Reading a nanobody interface, one mutant at a time

A tryptophan set in a helix is the most distinctive residue of our site, on a carrier domain-containing protein from Actinomycetes. Nothing here is measured in a lab: every structure and every outcome is a computer prediction.

The target: MSDTADRIVASWQKVLDAPEVTDDDDFFELGGNSIMVTRIVSYLRRELGVEVDMLQVWDTPTFGEFRAAVEKLVEGNR

The starting nanobody, our first running best: QVQLVESGGGLVQPGGSLRLSCAASGSGFRLLDSGWYRQAPGKQRELVAHIYFGGRINYADSVKGRFTISRDNAKNTVYLQMNSLKPEDTAVYYCNEIRLRDDAEEYLEEDMTFSWGQGTQVTVSS

Structure prediction before any mutation:
Amino acid sequence: MSDTADRIVASWQKVLDAPEVTDDDDFFELGGNSIMVTRIVSYLRRELGVEVDMLQVWDTPTFGEFRAAVEKLVEGNR
Amino acid sequence: QVQLVESGGGLVQPGGSLRLSCAASGSGFRLLDSGWYRQAPGKQRELVAHIYFGGRINYADSVKGRFTISRDNAKNTVYLQMNSLKPEDTAVYYCNEIRLRDDAEEYLEEDMTFSWGQGTQVTVSS
């Protein structure tokens, strides 16, 4: 079973069609848009059972920040 | 049905200015993302400027300081003010938008529409 971090990075890799995503990558510089945000939110709902706010990416635009925010949601969802 | 109507292109001398407009006709939606892209002959379409949901604005490095994107939500219109134009800016300029139905209660992809305009030619030449 993949850990939580693996599923979070996969959400960006798959939705942005970006095989390499590092903590410093910015969602919008990778070509992200609002439809892609909805796809990431849906992916994480399915894979991790968490409800990520549509605005989360704007508050945490780098992958490292986004992952940390989602990990916190997963911890609170126990 | 909502349609994108572009205007403001034309022929201009180097150093000149143009203001592009992209109006979304109709009602029953709100804008999430709005952007301007351009395509020169033989090249791929590239980002020029974009306003995202939440207000973030990005510019291509080649236009920073010369172009300004803005949006009038009351008119559902996006503008691109282009100053200090160069021959390298010659291209067909396209707007795009992501819109959400006004009555949508959640941010779901099926309630969103992604659209391109037909393009407007900008030619910078003496």

Numbering runs sequentially along each chain, without an antibody scheme. Every change is in the binder.

Mutant 1. Binder L32 rests on target S34, and binder G54 grazes the tryptophan, target W58. Do L to F at position 32 and G to D at position 54 raise, lower or preserve predicted binding? Result: They lower it. F32 adds contact with target M54, and D54 packs and hydrogen-bonds with target W58, while binder D33 stops packing on target S34. The larger ring may disturb its neighbour, though either change could be responsible.

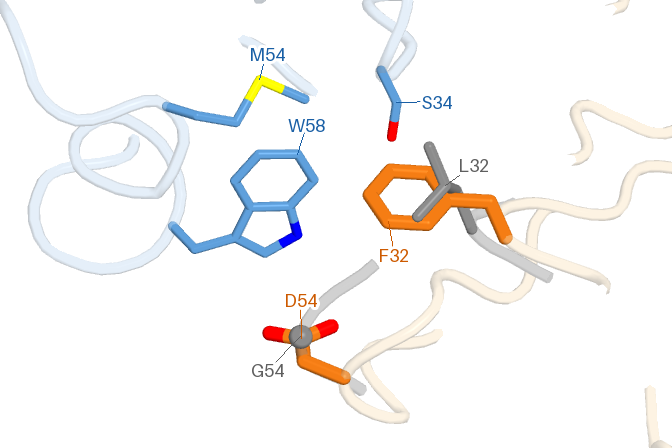
L to F at 32 and G to D at 54 near target S34, M54 and W58, with old side chains gray, new ones orange and target residues blue. These views use one predicted model apiece and draw its polar contacts as dashes; some don't hold up in repeat predictions, and the text doesn't count them.

Mutant 2. Binder L32 meets target S34, Y52 lies against target F28 and W58, and Y107 touches target M54. Does predicted binding survive L to A at position 32, Y to F at position 52 and Y to K at position 107? Result: No, it weakens sharply, and no reliable complex emerges. Shortening the leucine and trading a ring for a charge plausibly remove useful nonpolar surface.

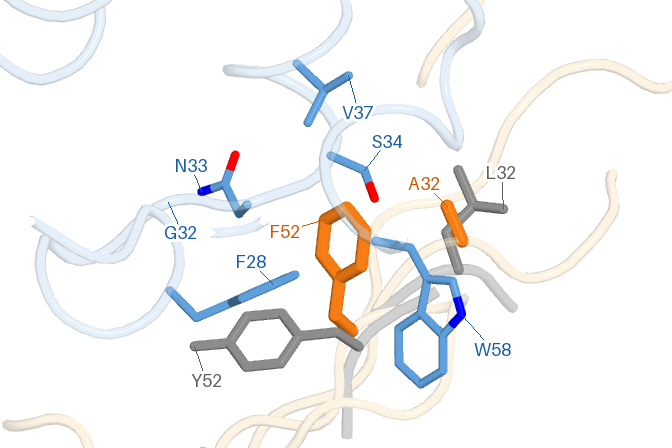
Y to F at 52 and L to A at 32, with target F28, S34 and W58.

Mutant 3. Binder D33 hydrogen-bonds to target S34, including its backbone. Binder Y52 and F53 both lean on target W58, and F53 also on target M54 and L55. What is the net effect of D to S at position 33, Y to N at position 52 and F to I at position 53? Result: A large predicted loss, with the pose uncertain. A polar anchor and both rings vanish together, so any could matter.

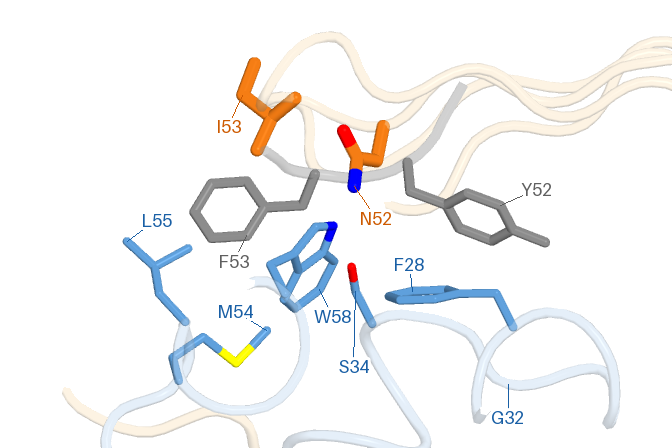
Y to N at 52 and F to I at 53, overlaid on the earlier pose near target F28, L55 and W58.

Mutant 4. Binder R56 forms a salt bridge with target D26 and lies on F28; binder D33 and Y107 meet target S34 and M54. Which way does predicted binding move with D to G at position 33, R to K at position 56 and Y to G at position 107? Result: Far down, without a dependable pose. Lysine keeps the charge but lacks arginine's flat tip, and the glycines offer no side chain at all.

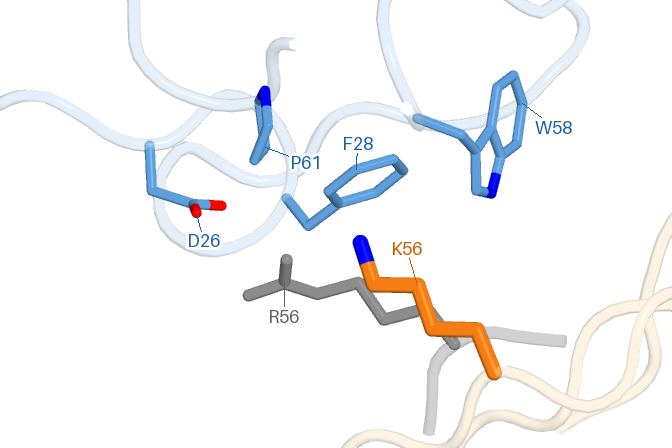
R to K at 56, overlaid on the earlier pose near target D26, F28 and W58.

Mutant 5. Binder D33 bonds to target S34, and binder Y52 packs against target F28 and W58. Is predicted binding intact after D to Y at position 33 and Y to G at position 52? Result: No, it falls steeply, and the placement is unclear. Tyrosine may crowd a small polar spot, while glycine probably leaves a gap beside the target's rings.

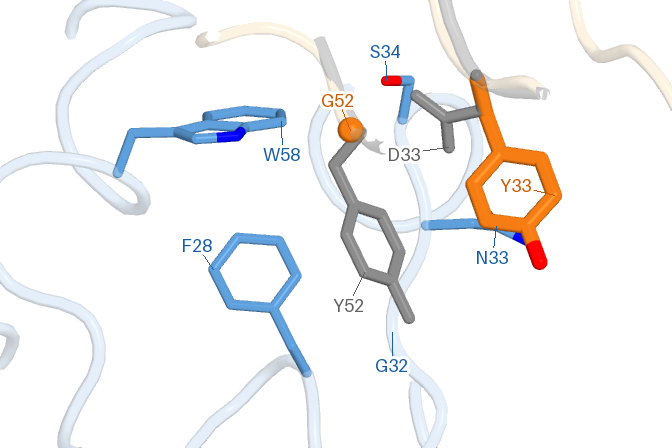
D to Y at 33 and Y to G at 52, overlaid on the earlier pose near target F28, S34 and W58.

Mutant 6. Binder F53 covers target M54, L55 and W58, and binder Y107 shares that methionine. What is the net effect of F to Y at position 53 and Y to Q at position 107? Result: A loss in predicted binding, with no trustworthy pose. Both changes add polarity, which this greasy patch may tolerate poorly.

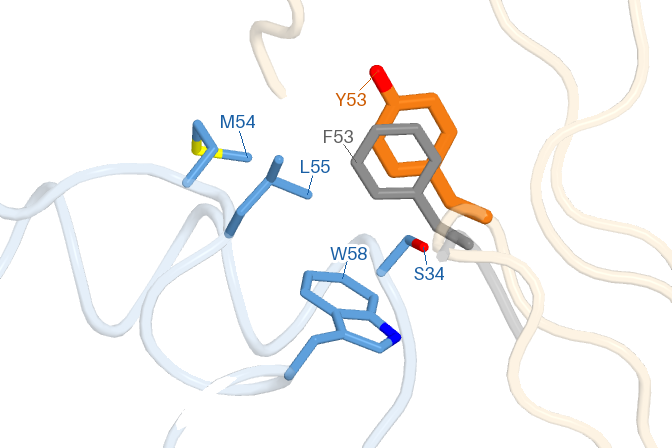
F to Y at 53, with target M54, L55 and W58.

Mutant 7. Binder D33 holds target S34, I98 touches target N33 and I35, and E109 lies on target I35 and pairs with R39. Do D to T at position 33, I to V at position 98 and E to S at position 109 raise, lower or preserve predicted binding? Result: They lower it greatly, leaving the pose unresolved. Losing both carboxylates and trimming the isoleucine likely loosens the grip on this helix.

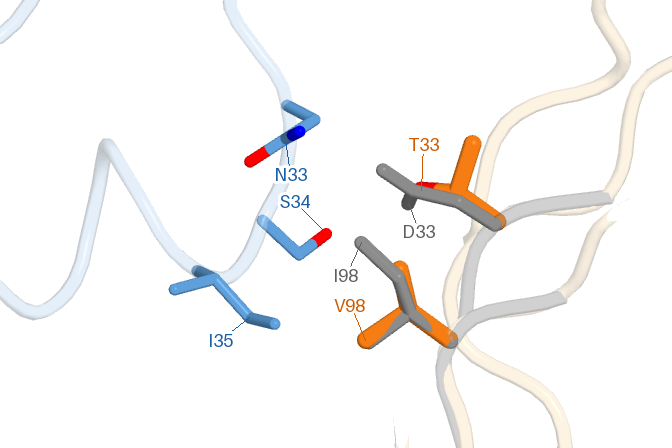
D to T at 33 and I to V at 98, overlaid on the earlier pose near target N33, S34 and I35.

Mutant 8. Binder Y52 sits against target F28 and W58, while binder E105 and L108 make no lasting contact. Does predicted binding survive Y to F at position 52, E to T at position 105 and L to E at position 108? Result: Yes, and it improves; this becomes the running best. F52 keeps target F28 and trades W58 for N33, S34, V37 and V57. T105 stays clear, and E108 only brushes target T38 and R45. Binder N58 gains a hydrogen bond to the backbone of target F28, and binder R56 reaches target W58 as F53 leaves it. Shedding the hydroxyl may let the ring settle among nonpolar residues, but its contribution is not isolated.

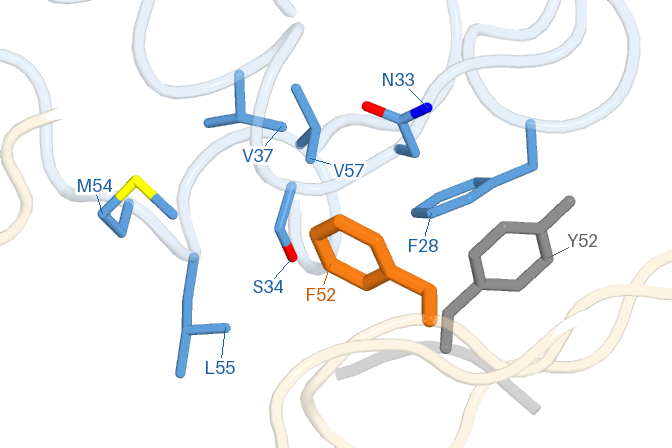
Y to F at 52, with target F28, N33, S34, V37 and V57.

Mutant 9. Binder G54 and G55 only skim target W58. What is the net effect of G to E at position 54 and G to F at position 55? Result: Essentially none on predicted binding, so the running best stands. E54 finds no steady partner, and F55 packs on target L55 and W58. Binder N58 loses its hydrogen bond, perhaps offsetting the new packing.

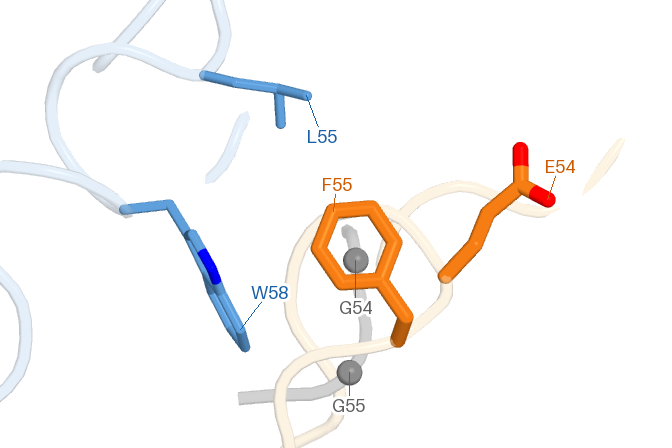
G to F at 55 and G to E at 54, with target L55 and W58.

Mutant 10. Binder F53 now rests on target L55, N58 bonds to target F28, and M112 lies on target I35 and T38. Which way does predicted binding move with F to Q at position 53, N to Y at position 58 and M to D at position 112? Result: Sharply down, with no credible pose. Polar groups facing leucine and isoleucine are a likely cost.

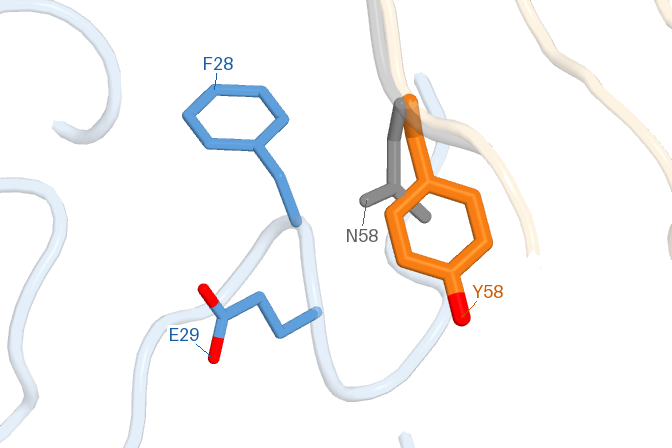
N to Y at 58, overlaid on the earlier pose near target F28 and E29.

Mutant 11. Binder R56 spans target D26, F28 and W58, I98 meets target N33 and I35, and Y107 meets target M54. Is predicted binding intact after R to H at position 56, I to Q at position 98 and Y to T at position 107? Result: No, it weakens greatly, and the pose is doubtful. Histidine, shorter and mostly neutral, probably cannot keep the salt bridge, and the other changes give up nonpolar surface.

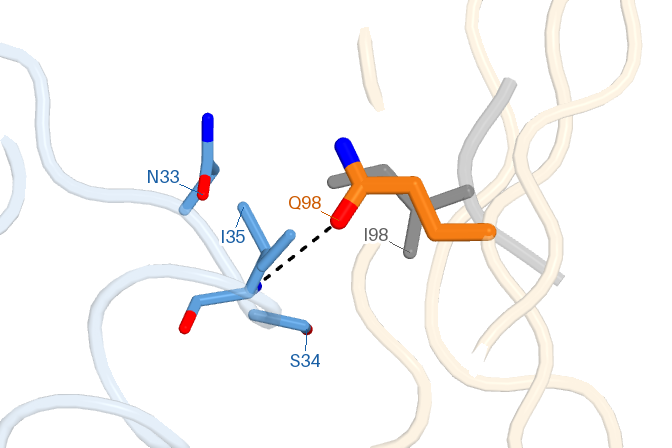
I to Q at 98, with target N33, S34 and I35.

Mutant 12. Binder N58 packs on target F28 and bonds to its backbone; binder Y107 touches target M54. What is the net effect of N to Y at position 58 and Y to I at position 107? Result: A predicted loss. Both new residues keep their packing partners, but Y58 lacks the hydrogen bond. That alone is a weak explanation, since mutant 9 loses the same bond and holds level.

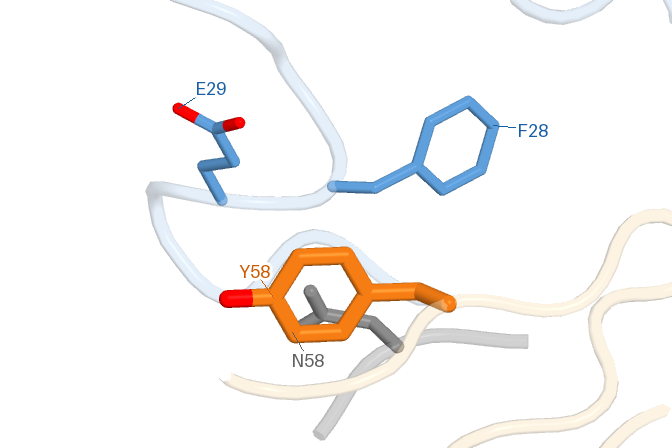
N to Y at 58, with target F28 and E29.

Mutant 13. Binder D33 bonds to target S34, F52 nestles by target F28 and V37, and Y107 lies on target M54. Do D to E at position 33, F to L at position 52 and Y to R at position 107 raise, lower or preserve predicted binding? Result: They lower it severely, and no convincing complex forms. Glutamate keeps the charge but may overreach, and both rings are gone.

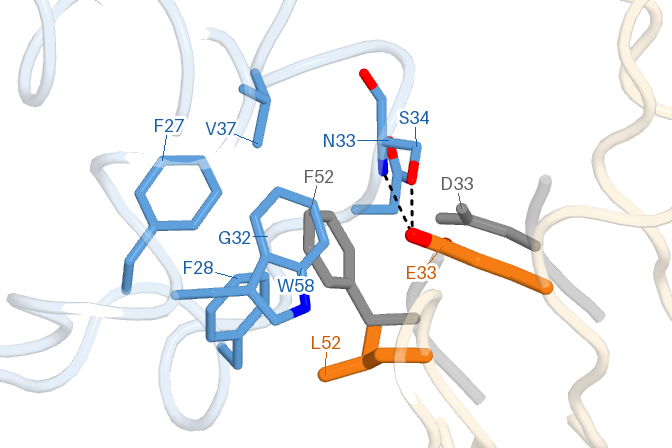
F to L at 52 and D to E at 33, with target F28, S34 and V37.

Mutant 14. Binder G54 grazes target W58, and binder F114 packs on target I35. Does predicted binding survive G to T at position 54 and F to E at position 114? Result: Yes, and it improves, giving a new running best. T54 packs and hydrogen-bonds with target W58, binder F53 returns to that ring, and E114 hardly reaches target I35. Threonine's hydroxyl and methyl may suit a partner both polar and greasy. Still, D54 makes similar contacts in mutant 1, which fares worse, and E114 may share the credit.

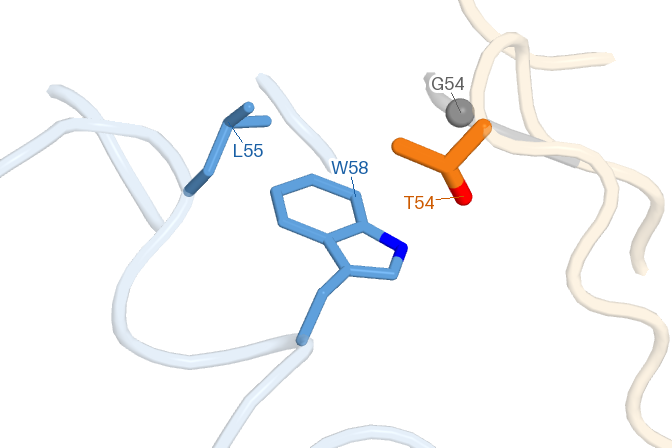
G to T at 54, with target L55 and W58.

Mutant 15. Binder T54 bonds to target W58, and binder Y107 rests on target M54. What is the net effect of T to I at position 54 and Y to T at position 107? Result: A large predicted loss. I54 still packs on target W58 but makes no hydrogen bond, and T107 still touches target M54. The missing hydroxyl at 54, the missing ring at 107, or both may be the cause.

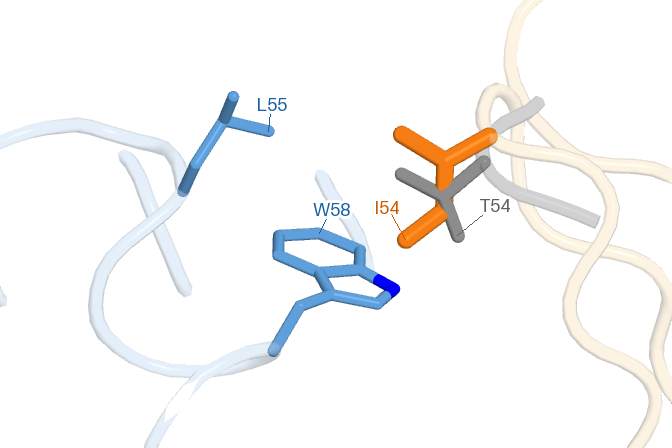
T to I at 54, with target L55 and W58.

Mutant 16. Binder D33 bonds to target S34, T54 to target W58, and I98 packs on target N33 and I35. Which way does predicted binding move with D to S at position 33, T to M at position 54 and I to N at position 98? Result: Far down, with the pose unsettled. Hydrogen bonding and packing are probably both compromised.

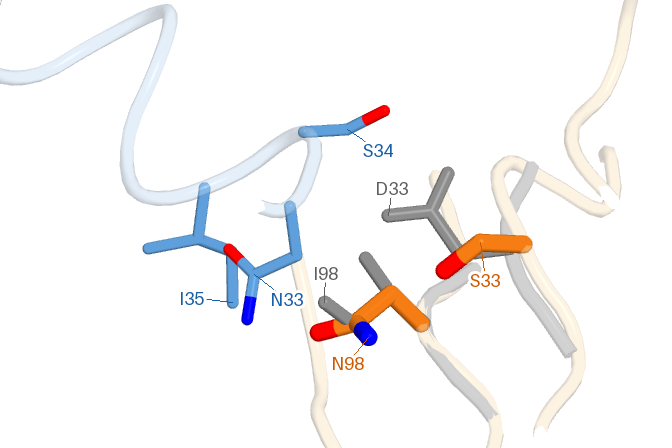
I to N at 98 and D to S at 33, overlaid on the earlier pose near target N33, S34 and I35.

The overall best is mutant 14, carrying F52, T54, T105, E108 and E114. Its interface is confidently modelled, and its predicted binding is far better than the start's.

Its sequence: QVQLVESGGGLVQPGGSLRLSCAASGSGFRLLDSGWYRQAPGKQRELVAHIFFTGRINYADSVKGRFTISRDNAKNTVYLQMNSLKPEDTAVYYCNEIRLRDDATEYEEEDMTESWGQGTQVTVSS

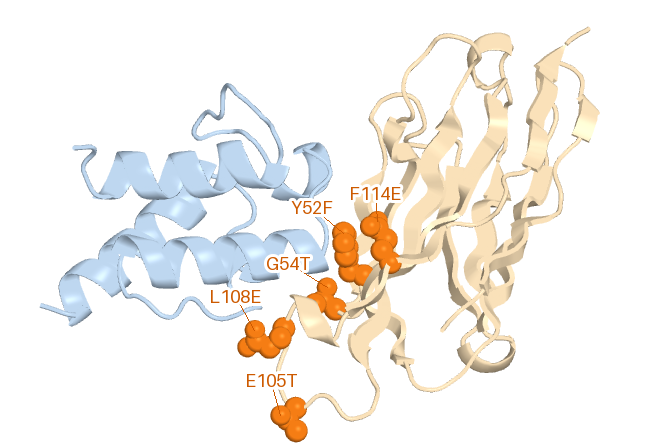
The whole final complex, target pale blue and binder pale orange, with side chains that differ from the start as orange spheres.

So what does this target want? Around its F28, L55 and W58, the predictions favor phenylalanines at binder positions 52 and 53 and a small hydrogen-bonding threonine at 54. In the final model, binder F52 lies against target F28 and W58, binder N58 bonds to the backbone of target F28, and binder Y107 covers target M54. Along the target's S34 helix, the predictions favor aspartate at binder 33 and nonpolar L32, I98 and M112. Complementary charges complete the interface: binder R56 with target D26, and binder E109 with target R39.

They disfavor replacing binder D33 or Y107, since every such mutant fares worse, as well as removing the rings at 52 and 53 or putting polar groups at 98 and 112. Because changes always come in combinations, each preference is an inference.